Interface mutations in a minibinder against a bacterial YHS domain-containing protein

The most distinctive residue of this site is an arginine on a target helix, a positive charge in a surface otherwise made mostly of loops, glycines, prolines and tyrosines. The target is a protein containing a YHS domain, from Bacteria, and the binder is an 89-residue minibinder. Every structure and every binding effect described here is computed, not measured.

Target sequence: MKRTIGVMGSSGGDFDDATLAAAYEVGRQIAKHDCVLVTGACPGLPLQAARGAKAEGGLVVGISPGLSADEHMYKYGSPLQYHDVTIYTGSGLMGREIANIRSSDIVIILGGRSGTLGEFAIAYDEGKLIGILQGSGGIADLAPQIVESLHKDTGAHIVYQADPAQLVEATLDMFDFTHHRRPSCFHRPPRTLVESWD
Starting binder sequence: GEDVSEEEAEEYIEELKEYIREEDFEEFEEVIEELFEGVKNQPKLAKEAMRELNRALYYISGKDKEAMNKFADIQFDTAIKLGLYKYYQ

The two are predicted to dock like this:
């Protein structure tokens, strides 16, 4: 079964060339490692990652807040290009973020504004493995300060890397050997001597 | 550049649809730049143009994903160059 990597980041604003190139390369590296790219089916940095994944022949799945292709494009102003499959949740923007994060084995954060802050918080409380692209600005660069202030152990792991290829590789390594055996905090059973269910 | 009217934007969009049907990437690139230059200071019209082009790419070229993605590359890169994503949340 292929790993799923969700990419979260700014859907609008001014993008510099370095940030666009990094988003594209994250997408390309996800595909190169035979992973499925999952996005919120929004424009901006996630769409740039979708472009990179398709350039490498990868599989891209979008999680839409809308009820249909027309609602996705018309009501939410979002494109369908570069996505092999788009799942129409009808949940609105917030419900889509939960579905996107829960469908992702690994969550990668690129730059980002208030929406990305929300996605980071959900990923953290869900106990996800989170990759942060250092130097991408916004929420990604504030993540260390945010985590330091939370004072909450959710089982999440966070990997910081400035290089897109190293980030994707490090998160996959940590997922396979350290992280993927921990349940999310919302689904945690009794922990200590009784945590074994197998 | 010079702002375009809603009617002029609609005329540009109809022309762009023909270039999508003809797979004329060069003319599409020239004309979409003119449209985006004309709407870049009109947030409502810029967003409407982007929505209409997203739909046009999907419905006219959607069965040919390679062509659709090539047009999408041109549209996305031109929108970035001209700052149209400043209006997105």
């Amino acid at each position: 079964m292929k790993r799923t990597i969700g990419v979260m980041g700014s859907s609008g604003g001014d993008f510099d060339d370095a940030t666009l190139a990094a988003a594209y390369e994250v997408g390309r590296q996800i595909a190169k490692h035979d992973c499925v790219l999952v996005t919120g089916a929004c424009p901006g940095l996630p769409l740039q990652a979708a472009r990179g994944a398709k350039a490498e022949g990868g599989l891209v799945v979008g999680i839409s807040p809308g009820l249909s292709a027309d609602e996705h494009m018309y009501k939410y102003g979002s494109p369908l290009q570069y996505h092999d499959v788009t799942i129409y949740t009808g949940s609105g923007l917030m419900g889509r973020e939960i579905a996107n994060i829960r469908s992702s084995d690994i969550v990668i954060i690129l730059g980002g504004r208030s929406g990305t802050l929300g996605e980071f918080a959900i990923a953290y409380d869900e106990g996800k493995l989170i990759g942060i692209l250092q130097g991408s600005g916004g929420i990604a660069d504030l993540a260390p300060q945010i985590v330091e202030s939370l004072h909450k152990d959710t089982g999440a792991h966070i990997v910081y890397q400035a290089d897109p290829a190293q980030l994707v590789e490090a998160t996959l390594d940590m997922f396979d050997f350290t992280h993927h055996r921990r349940p999310s905090c919302f689904h945690r059973p009794p922990r200590t001597l009784v945590e074994s269910w197998d | 550049g010079e702002d375009v009217s809603e009617e002029e934007a609609e005329e540009y969009i109809e022309e762009l649809k023909e270039y999508i049907r003809e797979e004329d990437f060069e003319e599409f690139e020239e004309v979409i730049e003119e449209l985006f230059e004309g709407v870049k200071n009109q947030p409502k019209l810029a967003k409407e143009a982007m929505r209409e082009l997203n739909r046009a790419l999907y419905y006219i070229s959607g069965k040919d994903k390679e062509a659709m993605n090539k047009f999408a590359d041109i549209q996305f890169d031109t929108a970035i160059k001209l700052g149209l994503y400043k209006y997105y949340q």

The arginine is target R51. In the starting model, binder D73 and D77, on helix 4, both form salt bridges with it. Around this charged center, helix 3 of the binder lies over target A69, D70, M73 and Y74 and the loop from G77 to Q81, helix 4 covers Q81, Y82 and L47, and helix 5 reaches P43, G13 and D14. Each variant below is compared with the working design, meaning the best design up to that point.

The first variant carries the mutation A72D. Binder A72 sits on helix 4, where its small side chain rests against target Q81 and Y82. The variant is predicted to be strongly deleterious, and the working design stays as it is. The model no longer places the binder with confidence, so there are no new contacts to read. A likely reason is that a negative charge is poorly suited to a spot where a small apolar group was packed.

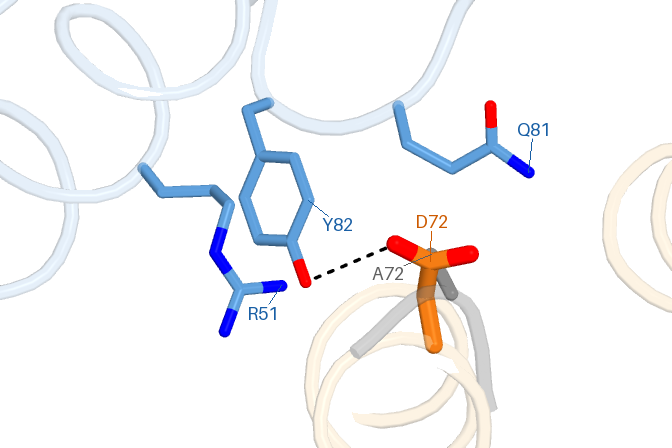
Close-up of A72D, with the old side chain in gray, the new one in orange and target residues R51, Q81 and Y82 in blue. These views use one predicted model apiece and draw its polar contacts as dashes; the text counts only contacts that most of the models share.

A72F places a large aromatic ring at the same helix 4 position, again in place of the alanine that touches Q81 and Y82. By the model, this variant is about as likely to bind as the working design, which is kept. F72 holds both old contacts and adds L47 and P79, but binder L57 loses Q81 and the backbone of D73 loses its hydrogen bond to Y82. The gains and losses may simply offset each other.

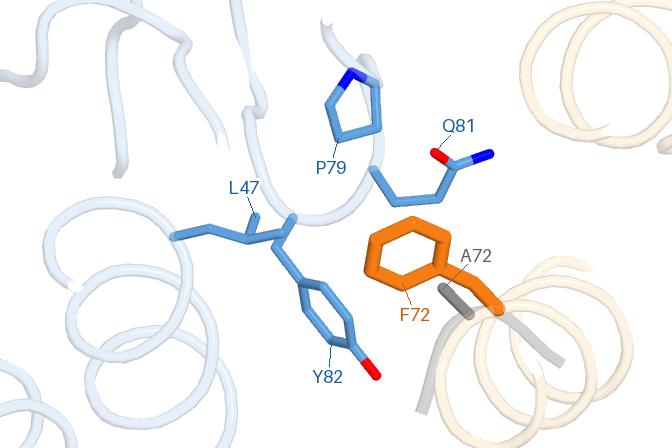
Close-up of A72F, with target residues L47, P79, Q81 and Y82.

A72K puts a long, positively charged side chain at this position, replacing the same alanine contacts with Q81 and Y82. The variant ranks far worse, and the mutation is not carried forward. Once more the binder has no dependable placement. Since both signs of charge fail here while phenylalanine is tolerated, charge itself is the probable problem.

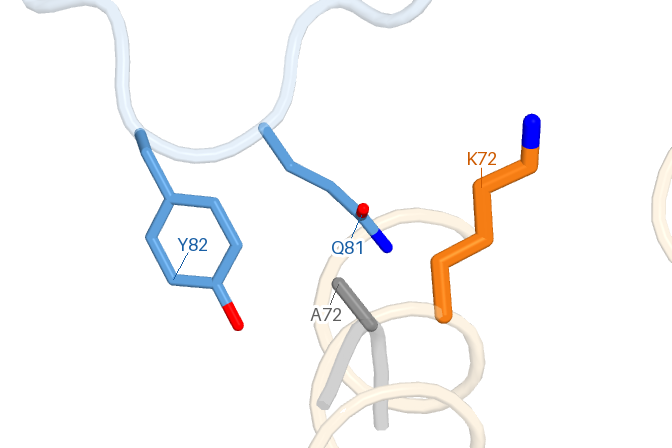
Close-up of A72K, with target residues Q81 and Y82.

The next variant joins two mutations, R55M + M68E. On helix 3, binder R55 forms a salt bridge with target D70 and packs against M73; on helix 4, M68 packs against Q81. Together the changes are predicted to bind better, and both enter the working design. M55 keeps M73 but gives up the salt bridge, while E68 stays against Q81 and adds a hydrogen bond to it. That polar pairing may help, though the two effects cannot be separated.

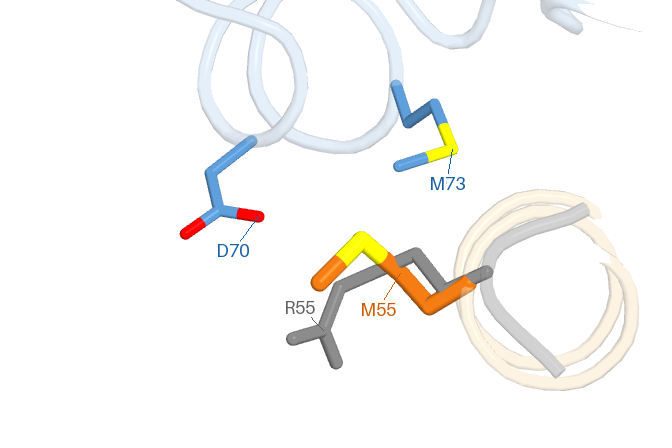
Close-up of R55M, with target residues D70 and M73.

Y58F removes only a hydroxyl group from binder Y58, a helix 3 residue packed on target A69, M73 and L80. The mutation is predicted to be neutral, and the working design is unchanged. F58 makes the same three contacts, which suggests that the ring matters here more than the hydroxyl.

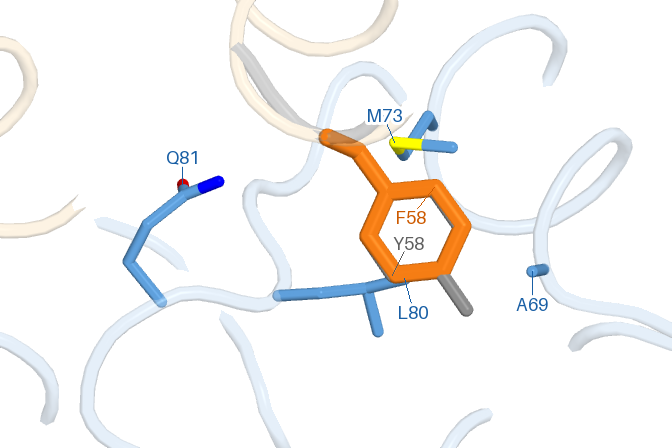
Close-up of Y58F, with target residues A69, M73, L80 and Q81.

M55I + D73R changes both long helices at once. Binder M55 packs on target M73, while D73 has its salt bridge with target R51 and hydrogen bonds to Y82 from both side chain and backbone. The pair ranks far worse and is set aside. No reliable placement remains for either residue. Arginine at position 73 would bring a positive charge toward the target's own arginine, a plausible source of trouble, but M55I may also contribute.

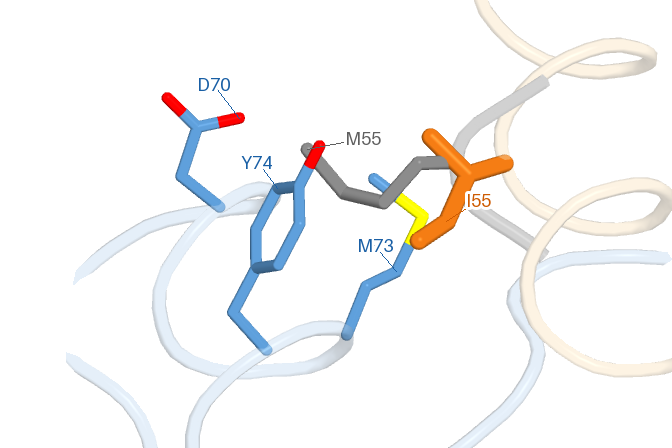
Close-up of M55I, with target residues D70, M73 and Y74.

L57Y enlarges a helix 3 leucine whose contact is with target Q81. This variant is less likely to bind, by the model, and L57 is retained. Y57 still packs on Q81, and binder R51 now reaches G77, but Y59 loses its contact with M73. The bulkier ring may disturb its surroundings.

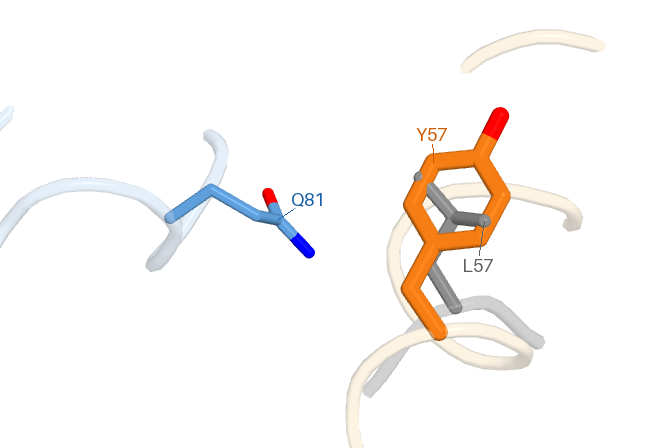
Close-up of L57Y, with target residue Q81.

Y58V returns to the helix 3 position that covers A69, M73 and L80, this time with a small, branched side chain. The mutation is predicted to be strongly deleterious, so Y58 remains. The binder loses its confident placement altogether. Valine lacks the size and the aromatic ring that tyrosine and phenylalanine share, which probably leaves this patch poorly filled.

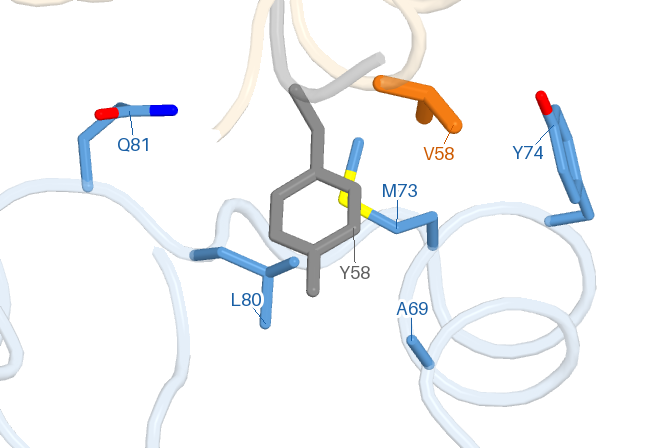
Close-up of Y58V, with target residues A69, M73, Y74, L80 and Q81.

Y19F removes a hydroxyl from helix 1, at a residue with no lasting contact with the target. The variant ranks level with the working design and is not adopted. F19 makes no lasting contact either, in keeping with a position outside the interface.

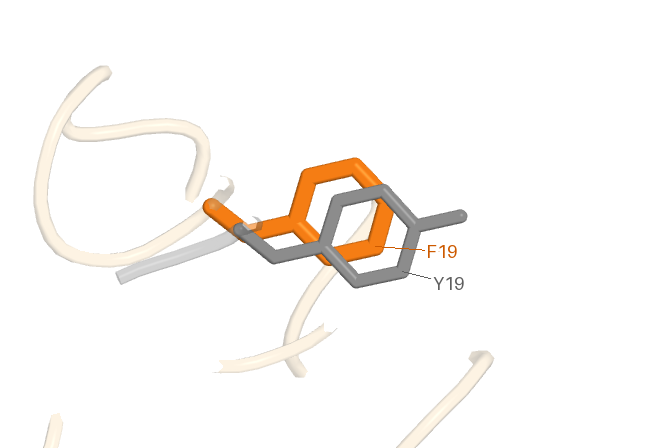
Close-up of Y19F, where no target residue is close enough to be drawn.

N69A trims a helix 4 asparagine that packs on target Y82. The variant is predicted to bind far worse, and N69 is kept. A69 no longer reaches the target, and binder Y59, on the neighboring helix, loses both its hydrogen bond to D70 and its packing on M73. Alanine is probably too short to support this part of the interface.

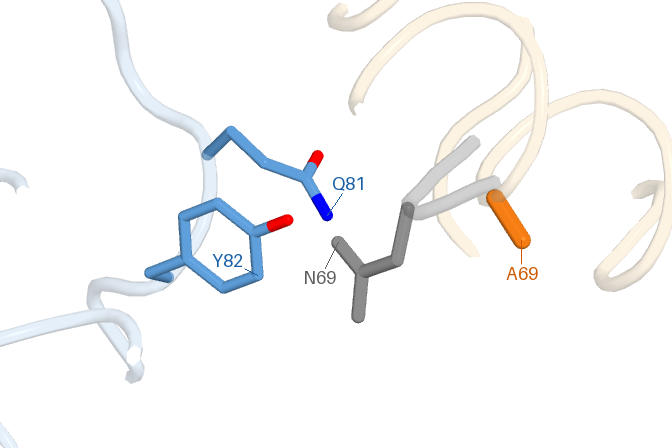
Close-up of N69A, with target residues Q81 and Y82.

R51I concerns the binder's own R51, on helix 3, not the target arginine of the same number. Its side chain hydrogen-bonds to the backbone of target Y74 and packs on that tyrosine. The mutation is predicted to be beneficial and is carried forward. I51 packs on Y74 and G77, and the backbone of N54 gains a hydrogen bond to Q81. Y85 exchanges its contacts with G13 and P43 for packing on G44 and a hydrogen bond to Q48, while Y59 loses M73. An apolar side chain may suit the tyrosine and glycine better than a charged one.

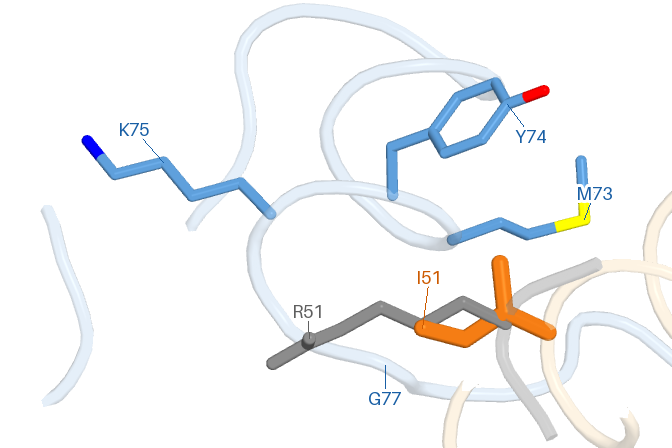
Close-up of R51I, with target residues M73, Y74, K75 and G77.

E52W + F76Q changes a helix 3 glutamate that only grazes target Y74 and a helix 4 phenylalanine that packs on L47, P79 and Y82. The combination is predicted to be neutral, leaving the working design in place. W52 finds no lasting contact, whereas Q76 hydrogen-bonds to Q48 and packs on target R51. Y59 regains M73 as I51 loses Y74. Polar contacts may compensate for the lost ring, but a joint test cannot show what either mutation does alone.

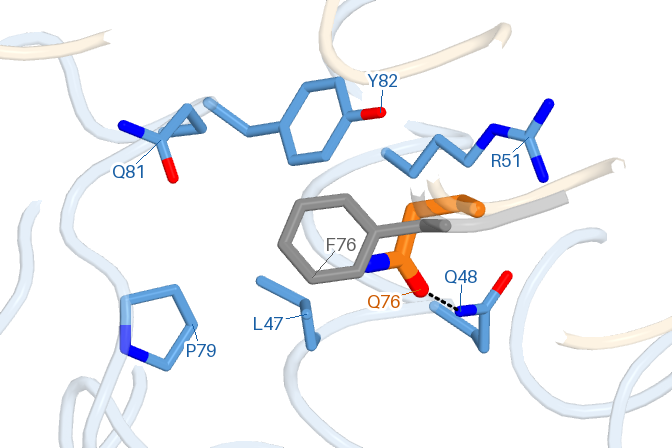
Close-up of F76Q, with target residues L47, Q48, R51, P79, Q81 and Y82.

Q75L replaces a polar helix 4 side chain that has no lasting contact with the target. The variant ranks better, and L75 joins the working design. The leucine itself touches nothing on the target. Elsewhere, N54 adds a hydrogen bond to Q81 and Y85 packs on L47 and Q48, while I51 gives up Y74. These contacts do not show how position 75 produces the gain.

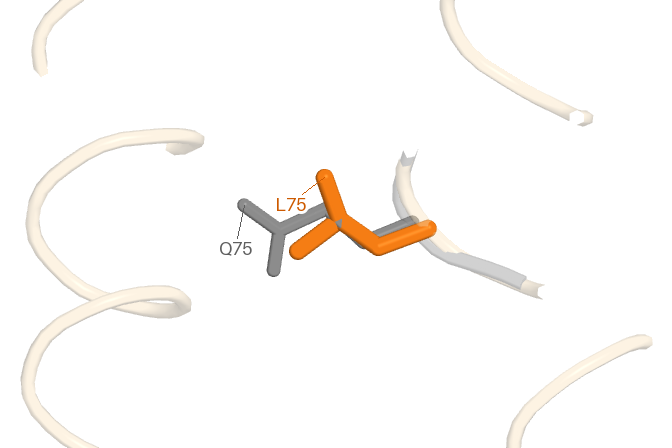
Close-up of Q75L, where no target residue is close enough to be drawn.

F76I exchanges the helix 4 ring on L47, P79 and Y82 for a smaller, branched apolar side chain. By the model, the variant is far less likely to bind, and F76 stays. I76 touches L47, R51 and Y82 but not P79. N54 loses both hydrogen bonds to Q81, and D73 loses its backbone bond to Y82, although N69 gains one there. The smaller side chain may fill the space less well.

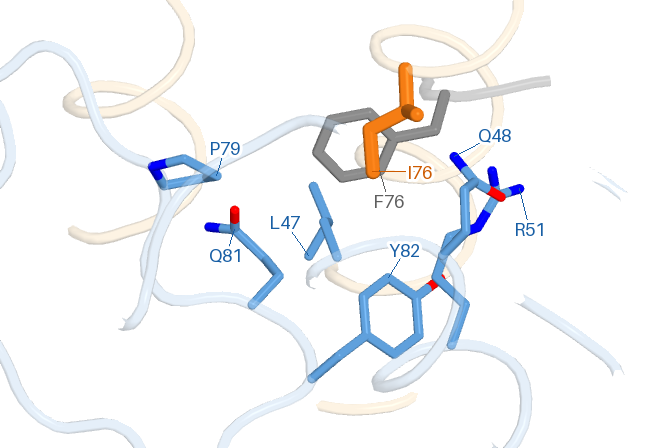
Close-up of F76I, with target residues L47, Q48, R51, P79, Q81 and Y82.

L57Y is tried again, now in the altered working design, where L57 still packs on Q81. It ranks far worse, and the leucine remains. Y57 packs on Q81 and even hydrogen-bonds to it, yet N54 loses P79 and its side-chain hydrogen bond to Q81, and K86 loses its salt bridge with D14. As before, the added bulk may cost more around it than it earns.

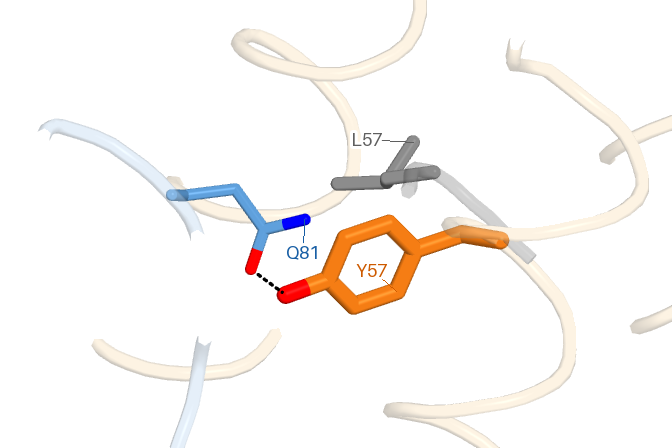
Close-up of L57Y in the later working design, with target residue Q81.

Y85F + Y88F strips the hydroxyls from two helix 5 tyrosines. Y85 packs on F15, L20, G44, L47 and Q48, with side-chain hydrogen bonds to Q48 and the backbone of G44; Y88 packs on P43 and P79. The pair is predicted to be strongly deleterious, and neither mutation is kept. The binder shifts on the target: F85 now meets only P43, and F88 meets Y76 and G77. Losing the hydroxyls that allow hydrogen bonding is a likely cause, with the two shares unresolved.

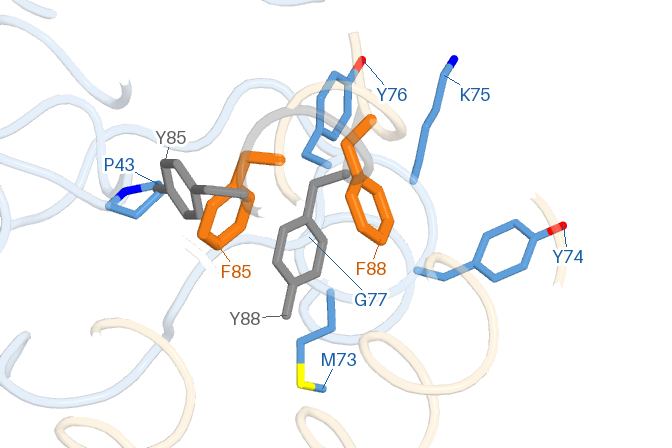
Close-up of Y85F and Y88F, with the old binder laid onto the new pose and target residues P43, M73, Y74, K75, Y76 and G77.

The best design overall is therefore the starting binder with R55M, M68E, R51I and Q75L. It ranks far better than the start, and its modelled interface is confident.

Final binder sequence: GEDVSEEEAEEYIEELKEYIREEDFEEFEEVIEELFEGVKNQPKLAKEAMIELNMALYYISGKDKEAENKFADILFDTAIKLGLYKYYQ

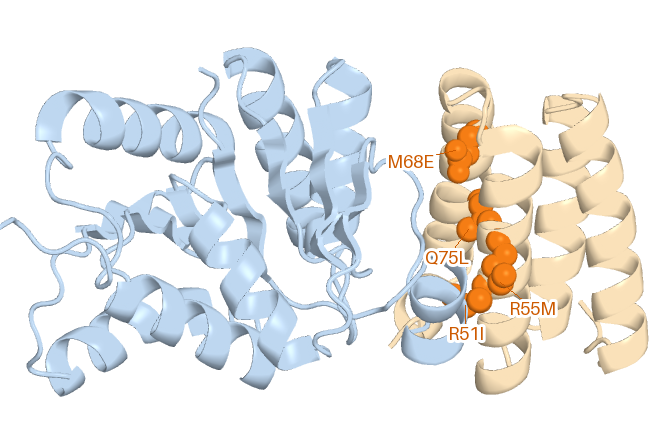
The whole final complex, with the target in pale blue, the binder in pale orange and the side chains that differ from the start as orange spheres.

Taken together, the predictions favor a binder that sets acids against target R51, as D73 and D77 do, although D73 is tested only alongside another mutation. Position 58 needs an aromatic ring over A69, M73 and L80, with or without a hydroxyl. Position 57 favors leucine over tyrosine beside Q81, and position 69 favors asparagine over alanine beside Y82. Position 72 accepts a small or aromatic side chain but neither charge tried. Isoleucine is preferred to arginine at position 51, near Y74 and G77, while M55 and E68 are supported only as a pair. On helix 5, the tyrosines at 85 and 88 are worth keeping together. Position 76 is less settled: phenylalanine serves well and isoleucine does not, but glutamine is tolerated alongside W52. Leucine at 75 helps for reasons the contacts leave open. What to avoid, then, is charge at 72, lost aromatic bulk at 58, extra bulk at 57, and the removal of both helix 5 hydroxyls.